# Antibody Fv variants against a Faecousia DUF3343 domain-containing protein

Target sequence: MSQICVTFRSITAAQNAARALERAGLPAQVLRTPRALQEQGCGYCVRAPAEPESIRQLLTAERIAFRRLYRRGADGAWQEAEP

Starting Fv: VH: DVQLQESGPSLVKPSQTLSLTCSVTGDSISNRLWSWIRKFPGNRLEYMGYVLVKVPAFYNPSLKSRISITRDTSKNQYYLDLNSVTTEDTATYYCANVNLGYWGQGTLVTVSA VL: DIVLTQSPATLSVTPGNSVSLSCRASQSISNFLHWYQQKSHESPRLLIKAASTLQSGIPSRFSGSGSGTDFTLSINSVETEDFGMYFCQQVFTNNRTFGGGTKLEIK

Modelled complex:
């Protein structure tokens, strides 16, 4: 099972993204970014159970900018998802 | 005001392909997560899979090579194909967006010789 | 796959009494759990989203609690319209599996 984390600069941006994913019918949860993934200015993320490209397309359709998109592997390590 | 309606045959012979259509009104199917779920005799629900965007659909591993879920955005419809059916595939089939609570009325499909 | 175990399988209750229905997940699913009611010849009806969020149009006698692996649906003062099947569903993974259900019936 893959877990996806999308990082944002603010809690408001994360909340907007979560609402957009929920409107698509995708469960979404706003969390503090895991410490291993924290980068300057991006302390919040949105977790949702879908493929990275699906999340990217949904956020793009809603014109919602995000910083980075990570996938968690079976071993528990986070890796940045690329197109 | 969003409505989902399943359509297709109510009787399918073993070894054939079960094909169902979900027609959606009141909302576009684009960029929405659309699922197929079935309910067996005895009240067991099984999640079959979903389609969301252009990427390949997700399928329940127990159905792996037998299932296909596709969509046609110009018709605002999405589809289920289940190959090589047996009597164990007899169930009521639902189309749904589960997270938003949208469900079709369900259609009973009986697999019988 | 995440297995959801619902208990009891059948619960007999006299209207007016309160009940709790259990759903246990085989691994942590945070709060990614939905509760449904399904009456005979009807489609599932979403009652509770995300473990505890009561959906619009659902009577306030329904409530949900829990997080992680153990979840509870509570019905205060059961009414005759409440009898039927209750299912939990995890939406933590792509394979959004259902529990086996609890039948709520009149005693």
């Amino acid at each position: 099972m893959s877990q996806i984390c999308v990082t944002f600069r603010s809690i408001t941006a994360a909340q907007n993204a979560a609402r957009a994913l929920e409107r698509a019918g995708l469960p979404a949860q706003v969390l503090r970014t895991p410490r291993a993934l924290q980068e300057q200015g991006c302390g919040y993320c949105v977790r949702a159970p879908a493929e990275p490209e699906s999340i990217r397309q949904l956020l793009t359709a809603e014109r919602i900018a995000f910083r980075r998109l990570y996938r968690r592997g079976a071993d528990g390590a986070w890796q940045e998802a690329e197109p | 005001d969003v409505q989902l309606q399943e359509s297709g045959p109510s009787l399918v012979k073993p070894s054939q392909t079960l094909s169902l259509t979900c027609s959606v009104t009141g909302d576009s199917i684009s960029n929405r997560l659309w699922s197929w779920i079935r309910k067996f005799p005895g009240n067991r629900l099984e999640y079959m899979g979903y389609v969301l965007v252009k990427v390949p659909a997700f399928y329940n591993p127990s159905l792996k090579s037998r299932i296909s879920i596709t969509r046609d955005t110009s018709k605002n419809q999405y589809y289920l194909d289940l190959n090589s059916v047996t009597t164990e595939d007899t169930a009521t089939y639902y189309c749904a967006n589960v997270n938003l609570g949208y469900w079709g009325q369900g259609t009973l499909v009986t697999v019988s010789a | 796959d995440i297995v959801l175990t619902q208990s009891p399988a059948t619960l007999s209750v006299t209207p007016g009494n309160s009940v709790s229905l259990s759903c246990r997940a085989s691994q942590s699913i945070s709060n990614f759990l939905h509760w449904y009611q399904q009456k005979s010849h009807e489609s599932p009806r979403l009652l509770i989203k995300a473990a505890s969020t009561l959906q619009s149009g659902i009577p306030s006698r329904f409530s949900g609690s829990g997080s992680g692996t153990d979840f509870t649906l509570s019905i205060n003062s059961v009414e005759t319209e409440d009898f039927g099947m209750y299912f939990c569903q995890q939406v933590f993974t792509n394979n959004r599996t259902f529990g086996g259900g609890t039948k709520l019936e009149i005693k």

The site spanned two target helices, one around Glu22 to Ala24 and one from Glu53 to Ala61, together with nearby loops and strands. The heavy chain met both helices and the loop at target Gly25, while the light chain lay mainly over target Pro27, Gln29 and Pro49. Numbering is sequential along each chain and follows no antibody scheme. All structures and binding effects here were predicted by computer, and none was measured.

## 1. Heavy-chain N31Y, light-chain N94E

Heavy-chain Asn31 rested on target Leu58, and light-chain Asn94 grazed target Pro49 to Glu51. For this pair, the predicted binding verdict was favorable, and the variant became the incumbent. Tyr31 covered target Leu58 and Ala61, while Glu94 met target Ala50 near the like-charged Glu51. Broader helix coverage may have outweighed that repulsion, though neither substitution was tested alone.

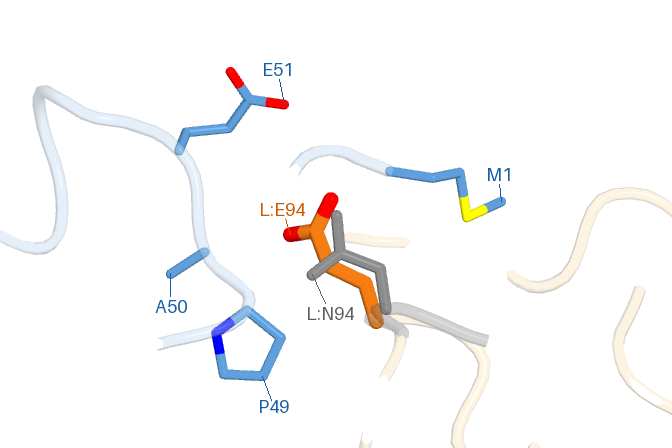
Light-chain N94E beside target Met1, Pro49, Ala50 and Glu51, with the old side chain gray, the new orange and the target blue. These views use one predicted model apiece and draw its polar contacts as dashes; the text follows the consensus of the predictions, so the two can differ.

## 2. Heavy-chain L52W and L100V

Heavy-chain Leu52 lay against target Leu58, and heavy-chain Leu100 against target Gly25. The predicted call was sharply reduced binding. Trp52 added target Leu26 and Ser54, but heavy-chain Tyr31 and Val53 lost Leu58, and the shorter Val100 left Gly25. The bulky indole may have displaced its neighbors.

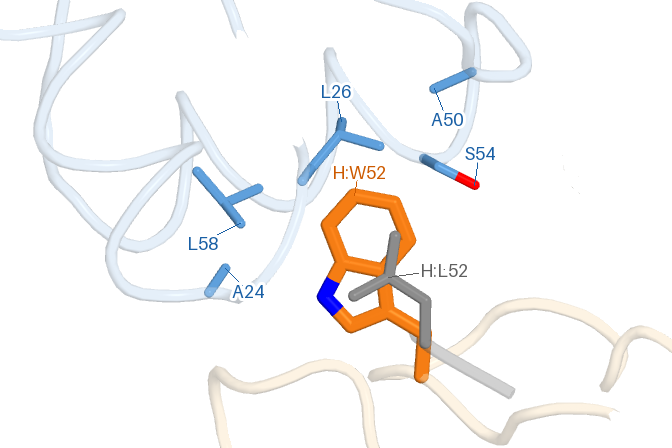
Heavy-chain L52W among target Ala24, Leu26, Ala50, Ser54 and Leu58.

## 3. Heavy-chain Y31S, V53S and G101N

Heavy-chain Tyr31 and Val53 together covered target Ser54, Gln57, Leu58 and Ala61, while heavy-chain Gly101 had no stable contact. These substitutions were modelled as highly unfavorable for binding. No reliable pose emerged, perhaps because two small, polar serines left too little nonpolar surface for the helix.

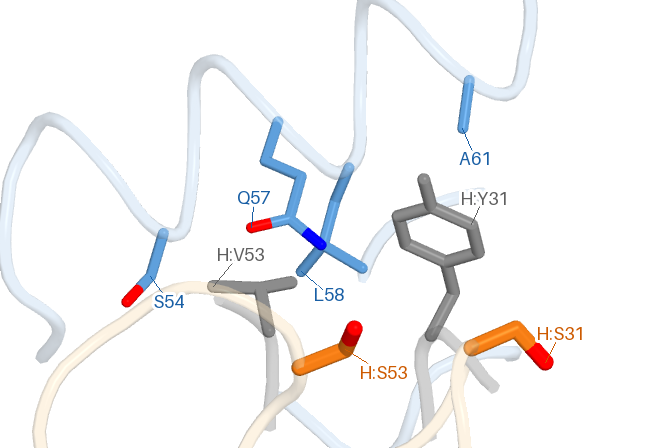
Heavy-chain Y31S and V53S with target Ser54, Gln57, Leu58 and Ala61.

## 4. Heavy-chain Y31I, light-chain F32A

Heavy-chain Tyr31 sat on target Leu58 and Ala61, and light-chain Phe32 on target Pro27 and Gln29. Given both substitutions, the variant was expected to fall far short of the incumbent. Ile31 only brushed the helix and Ala32 made no lasting contact. New contacts elsewhere apparently could not replace two aromatic rings.

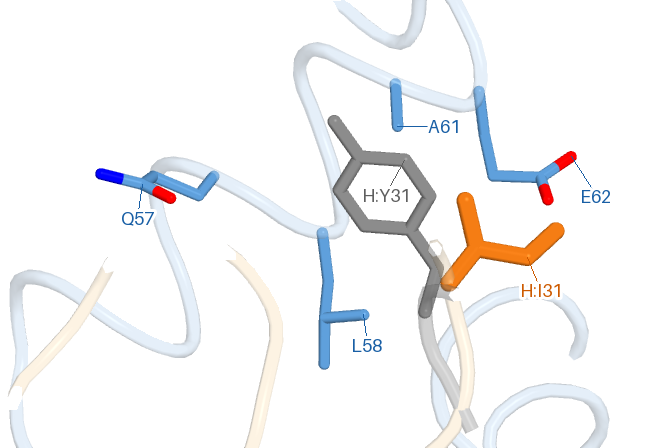
Heavy-chain Y31I beside target Gln57, Leu58, Ala61 and Glu62.

## 5. Heavy-chain Y31N, light-chain E94S and R96L

Heavy-chain Tyr31 covered target Leu58 and Ala61, light-chain Glu94 met target Ala50, and light-chain Arg96 grazed target Leu26, Pro27 and Pro49. The computed verdict was unfavorable. Asn31 hydrogen-bonded to target Gln57, Ser94 bonded to target Ser2 and Glu51, and Leu96 met Pro49. However, heavy-chain Val53 lost its helix packing, which may have mattered more than the added bonds.

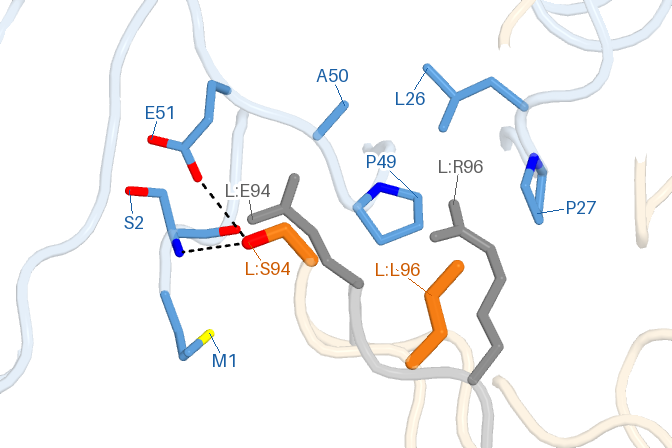
Light-chain E94S and R96L near target Ser2, Pro49, Ala50 and Glu51.

## 6. Heavy-chain Y50F, F58Y and N97D

Heavy-chain Tyr50 skimmed target Pro49 and Ala50, heavy-chain Asn97 skimmed target Ala24 and Gly25, and heavy-chain Phe58 had no regular partner. The prediction was much weaker binding. Contacts changed too little to explain it, although placing the charged Asp97 near target Gly25 could have been costly.

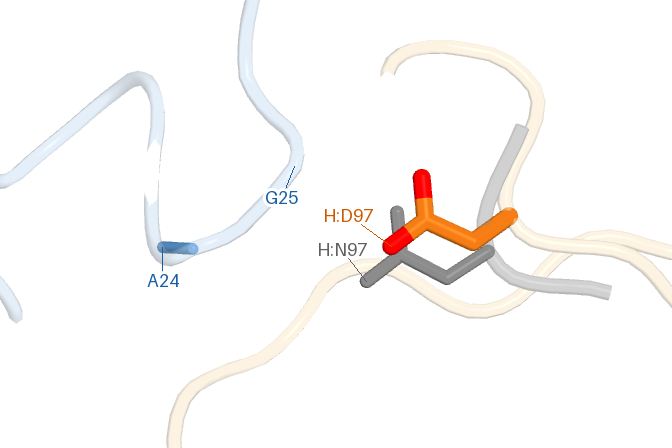
Heavy-chain N97D beside target Ala24 and Gly25.

## 7. Heavy-chain L33R, light-chain T93V

Heavy-chain Leu33 shared a backbone hydrogen bond with target Ala24 and nestled against Gly25 and Leu26. Light-chain Thr93 grazed target Pro49. The pair was predicted to be strongly unfavorable for binding. The variant could not be placed with confidence, possibly because a long, charged arginine suited that nonpolar patch poorly.

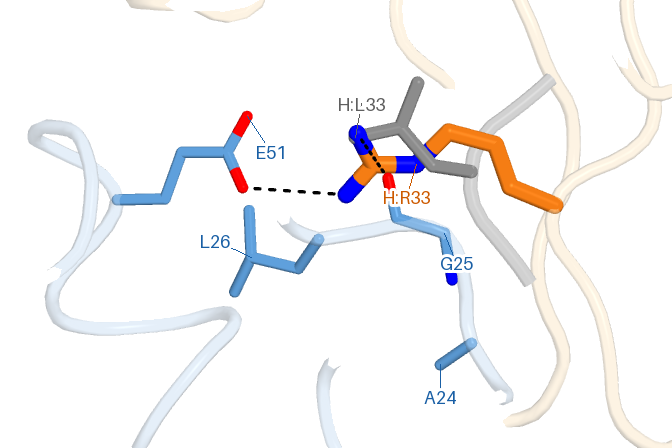
Heavy-chain L33R with target Ala24, Gly25, Leu26 and Glu51.

## 8. Heavy-chain Y50W and F58S, light-chain F32Y

Light-chain Phe32 rested on target Pro27 and Gln29, whereas heavy-chain Tyr50 and Phe58 made little or no contact. The variant was expected to trail the incumbent by a wide margin. Tyr32 bonded to the target Arg47 backbone, but both it and light-chain Ser30 lost Gln29. The hydroxyl may have shifted the loop, though the two large heavy-chain size changes could also have been responsible.

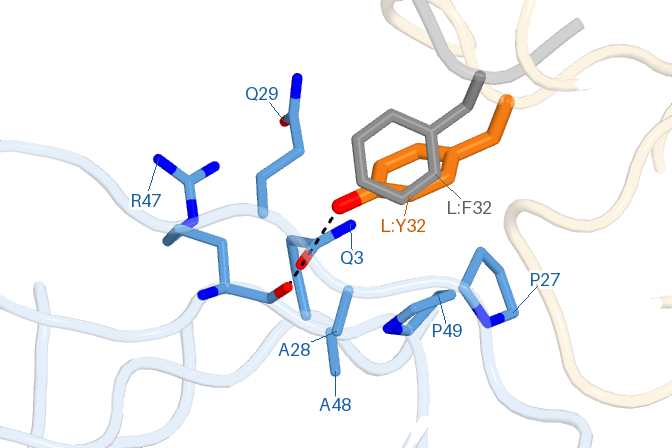
Light-chain F32Y among target Pro27, Gln29, Arg47 and Pro49.

## 9. Heavy-chain F58Y, light-chain N95V

Neither original residue touched the target consistently. The modelled binding verdict was unfavorable. Their replacements made no stable contact either, while heavy-chain Lys54 lost its backbone hydrogen bond to target Gln57. The effect was presumably indirect.

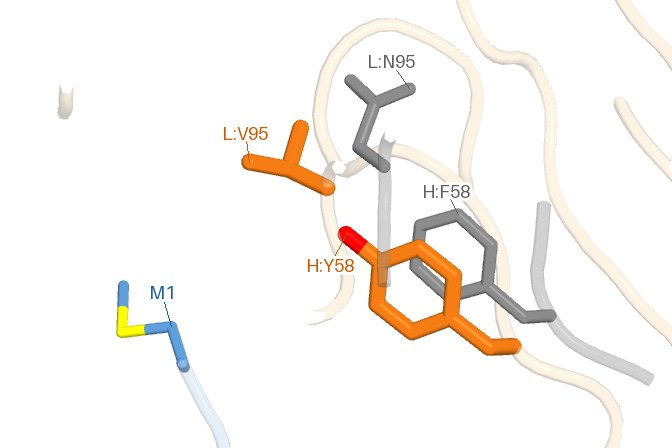
Heavy-chain F58Y and light-chain N95V with target Met1.

## 10. Heavy-chain L33I, light-chain F92S

Heavy-chain Leu33 engaged target Ala24 to Leu26, and light-chain Phe92 lay on target Gln3. The computed call was reduced binding. Both positions kept their backbone hydrogen bonds, but Ile33 lost its packing on Gly25, Ser92 lost its packing on Gln3, and heavy-chain Val53 loosened. Side-chain fit therefore seemed to matter even with those bonds intact.

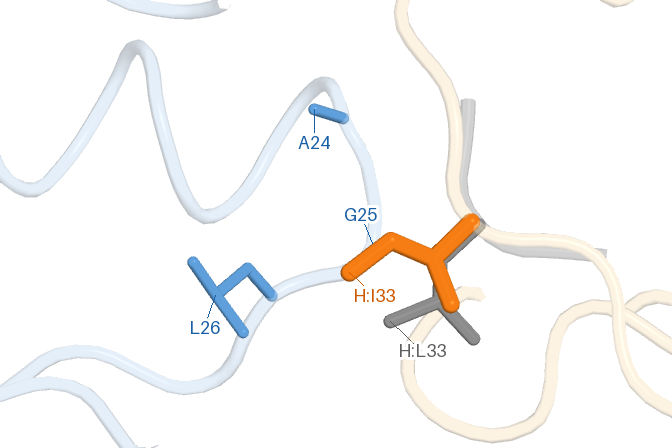
Heavy-chain L33I beside target Ala24, Gly25 and Leu26.

## 11. Heavy-chain R32Y and N99H

Heavy-chain Arg32 touched target Ala24, while heavy-chain Asn99 hydrogen-bonded to target Glu22 and lay over Gly25 and Pro27. The substitutions were computed to be very unfavorable for binding. Both rings kept those partners and Tyr32 added target Arg23. Heavy-chain Val53 lost target Ser54, which hardly explained so large a drop.

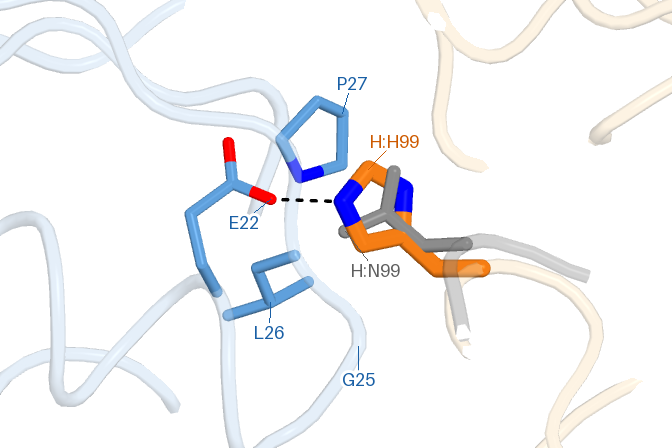
Heavy-chain N99H with target Glu22, Gly25, Leu26 and Pro27.

## 12. Heavy-chain V55Y, light-chain F92S

Heavy-chain Val55 leaned on target Glu53, and light-chain Phe92 held target Gln3. With these replaced, the variant was expected to bind less well than the incumbent. Tyr55 made a backbone hydrogen bond to target Gln57 as heavy-chain Lys54 lost its own, and Ser92 let go of Gln3. Both variants carrying F92S lost ground, suggesting a role for the ring without isolating it.

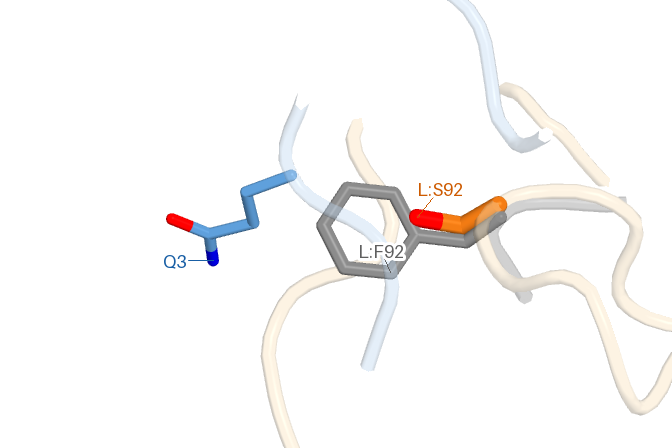
Light-chain F92S beside target Gln3.

## 13. Heavy-chain R32D and K54N

Heavy-chain Arg32 met target Ala24, and heavy-chain Lys54 made a backbone hydrogen bond to target Gln57. The predicted verdict was strongly unfavorable, and no dependable pose was found. Removing two positive charges and adding a negative one may have clashed with a site bearing target Glu22, Glu51 and Glu53.

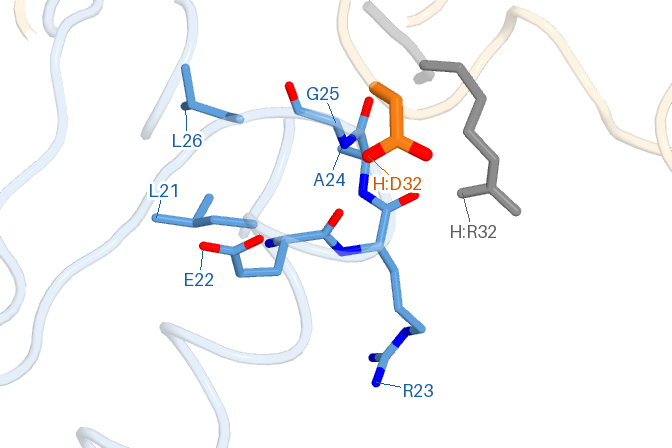
Heavy-chain R32D, laid onto the earlier design's pose, with target Leu21 through Leu26.

## 14. Heavy-chain L52F and V53H

Heavy-chain Leu52 and Val53 both pressed on target Leu58, with Val53 also reaching target Ser54 and Gln57. The modelled call was greatly reduced binding. Phe52 moved toward target Ala24, Leu26 and Ser54, and His53 hydrogen-bonded to Gln57. Neither retained Leu58, a hydrophobic contact that the new bond probably could not replace.

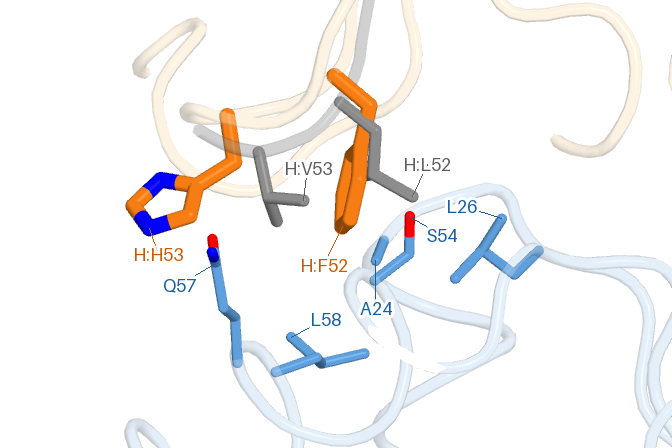
Heavy-chain L52F and V53H among target Ala24, Leu26, Ser54, Gln57 and Leu58.

## 15. Heavy-chain L52M and N99Q

Heavy-chain Leu52 touched target Leu58, and heavy-chain Asn99 engaged target Glu22, Gly25 and Pro27. The pair was predicted to be markedly unfavorable for binding. Both longer side chains kept their partners and gained others, but heavy-chain Tyr31 and Val53 lost Leu58. The extra length may have pushed the heavy chain off the helix.

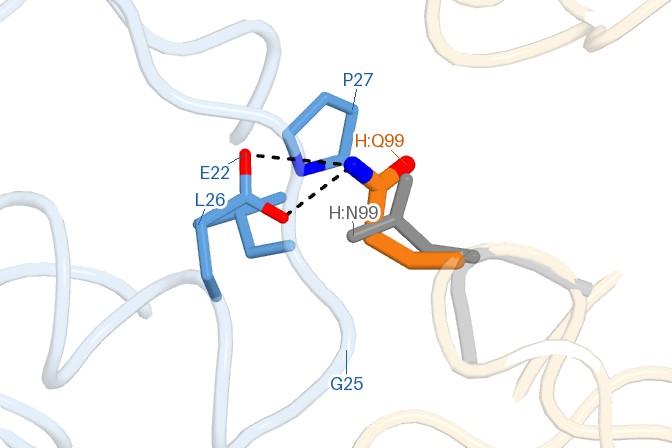
Heavy-chain N99Q with target Glu22, Gly25, Leu26 and Pro27.

## 16. Heavy-chain R32K, light-chain S30D

Heavy-chain Arg32 rested on target Ala24, and light-chain Ser30 hydrogen-bonded to target Gln29. Given these substitutions, the variant was expected to surpass the incumbent, and it took its place. Lys32 preserved the charge and the Ala24 contact. Asp30 gave up the hydrogen bond but lay near target Arg47, which light-chain Phe32 now contacted. Charge attraction may have helped, though the two substitutions were not separated.

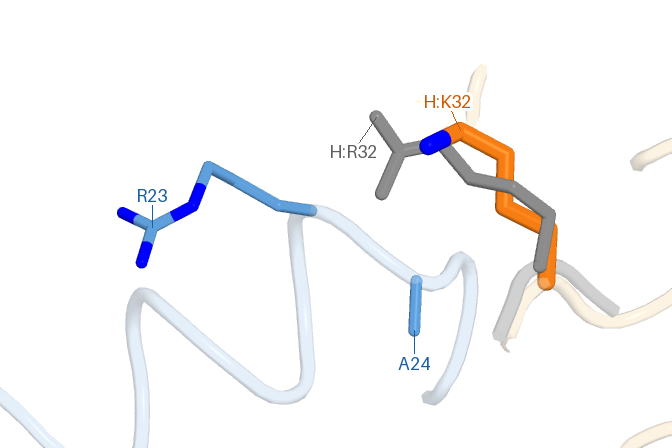
Heavy-chain R32K beside target Arg23 and Ala24.

## 17. Heavy-chain V98S, light-chain L33F and R96S

Heavy-chain Val98 and light-chain Leu33 had no stable target contact, and light-chain Arg96 only brushed target Leu26, Pro27 and Pro49. The computed verdict was favorable, and all three substitutions were carried forward. None of the new residues steadily touched the target, but heavy-chain Asn97 bonded to the target Ala24 backbone, and light-chain Asn31 gained a backbone bond to target Gln29. The changes may have let neighboring loops settle closer.

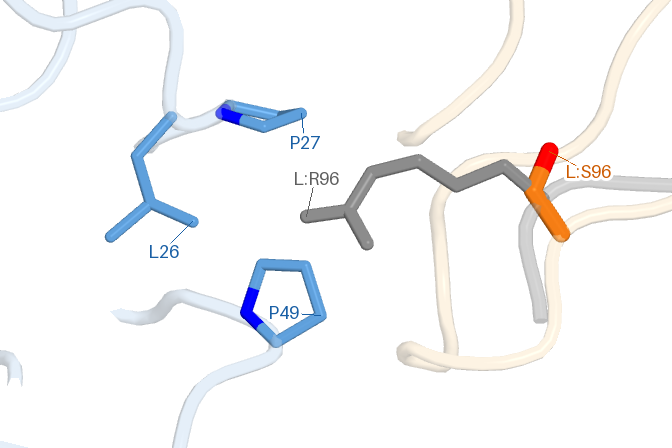
Light-chain R96S with target Leu26, Pro27 and Pro49.

## 18. Heavy-chain L100Y, light-chain N31T

Heavy-chain Leu100 lay on target Gly25, and light-chain Asn31 made a backbone bond to target Gln29. The predicted call was weaker binding. Tyr100 bonded to the backbone of target Glu22 and Arg23, and Thr31 added a bond to Gln29. Heavy-chain Tyr31 and Val53 nevertheless lost part of their helix packing, which likely outweighed those gains.

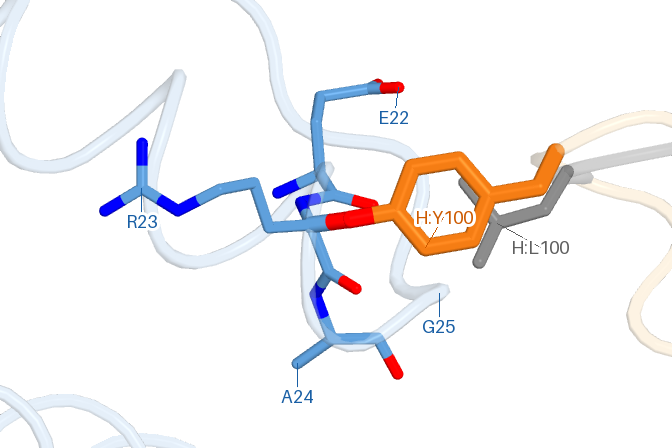
Heavy-chain L100Y beside target Glu22, Arg23, Ala24 and Gly25.

## The final design and what the target wanted

Variant 17 was the best overall, with a confidently modelled interface and far better predicted binding than the start. It carried heavy-chain N31Y, R32K and V98S, and light-chain S30D, L33F, N94E and R96S.

Final Fv: VH: DVQLQESGPSLVKPSQTLSLTCSVTGDSISYKLWSWIRKFPGNRLEYMGYVLVKVPAFYNPSLKSRISITRDTSKNQYYLDLNSVTTEDTATYYCANSNLGYWGQGTLVTVSA VL: DIVLTQSPATLSVTPGNSVSLSCRASQSIDNFFHWYQQKSHESPRLLIKAASTLQSGIPSRFSGSGSGTDFTLSINSVETEDFGMYFCQQVFTENSTFGGGTKLEIK

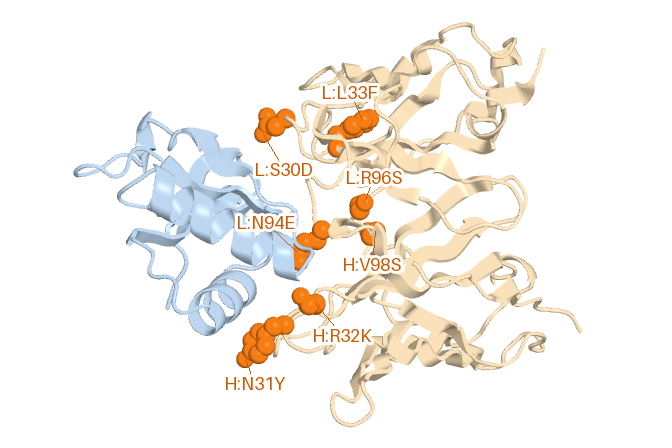
The final complex, with the target pale blue, the binder pale orange and side chains that differ from the start as orange spheres.

The predictions favored close packing around target Leu58, supplied by heavy-chain Tyr31 and the modest aliphatic side chains of heavy-chain Leu52 and Val53. Along target Glu22 to Pro27, they favored leucines at heavy-chain positions 33 and 100, hydrogen-bonding asparagines at 97 and 99, and a positive residue at 32.

In the light chain, the favored arrangement put Phe32 across target Pro27 and Pro49, and Phe92 on target Gln3. Salt bridges joined light-chain Asp30 to target Arg47 and light-chain Lys49 to target Glu22.

The predictions disfavored variants that enlarged heavy-chain positions 52 or 99, put a charge at heavy-chain 33 or 97, or removed the contacting aromatic rings. Added hydrogen bonds repeatedly failed to compensate when helix packing slipped. Because every variant combined substitutions, these preferences remained inferences for any single position.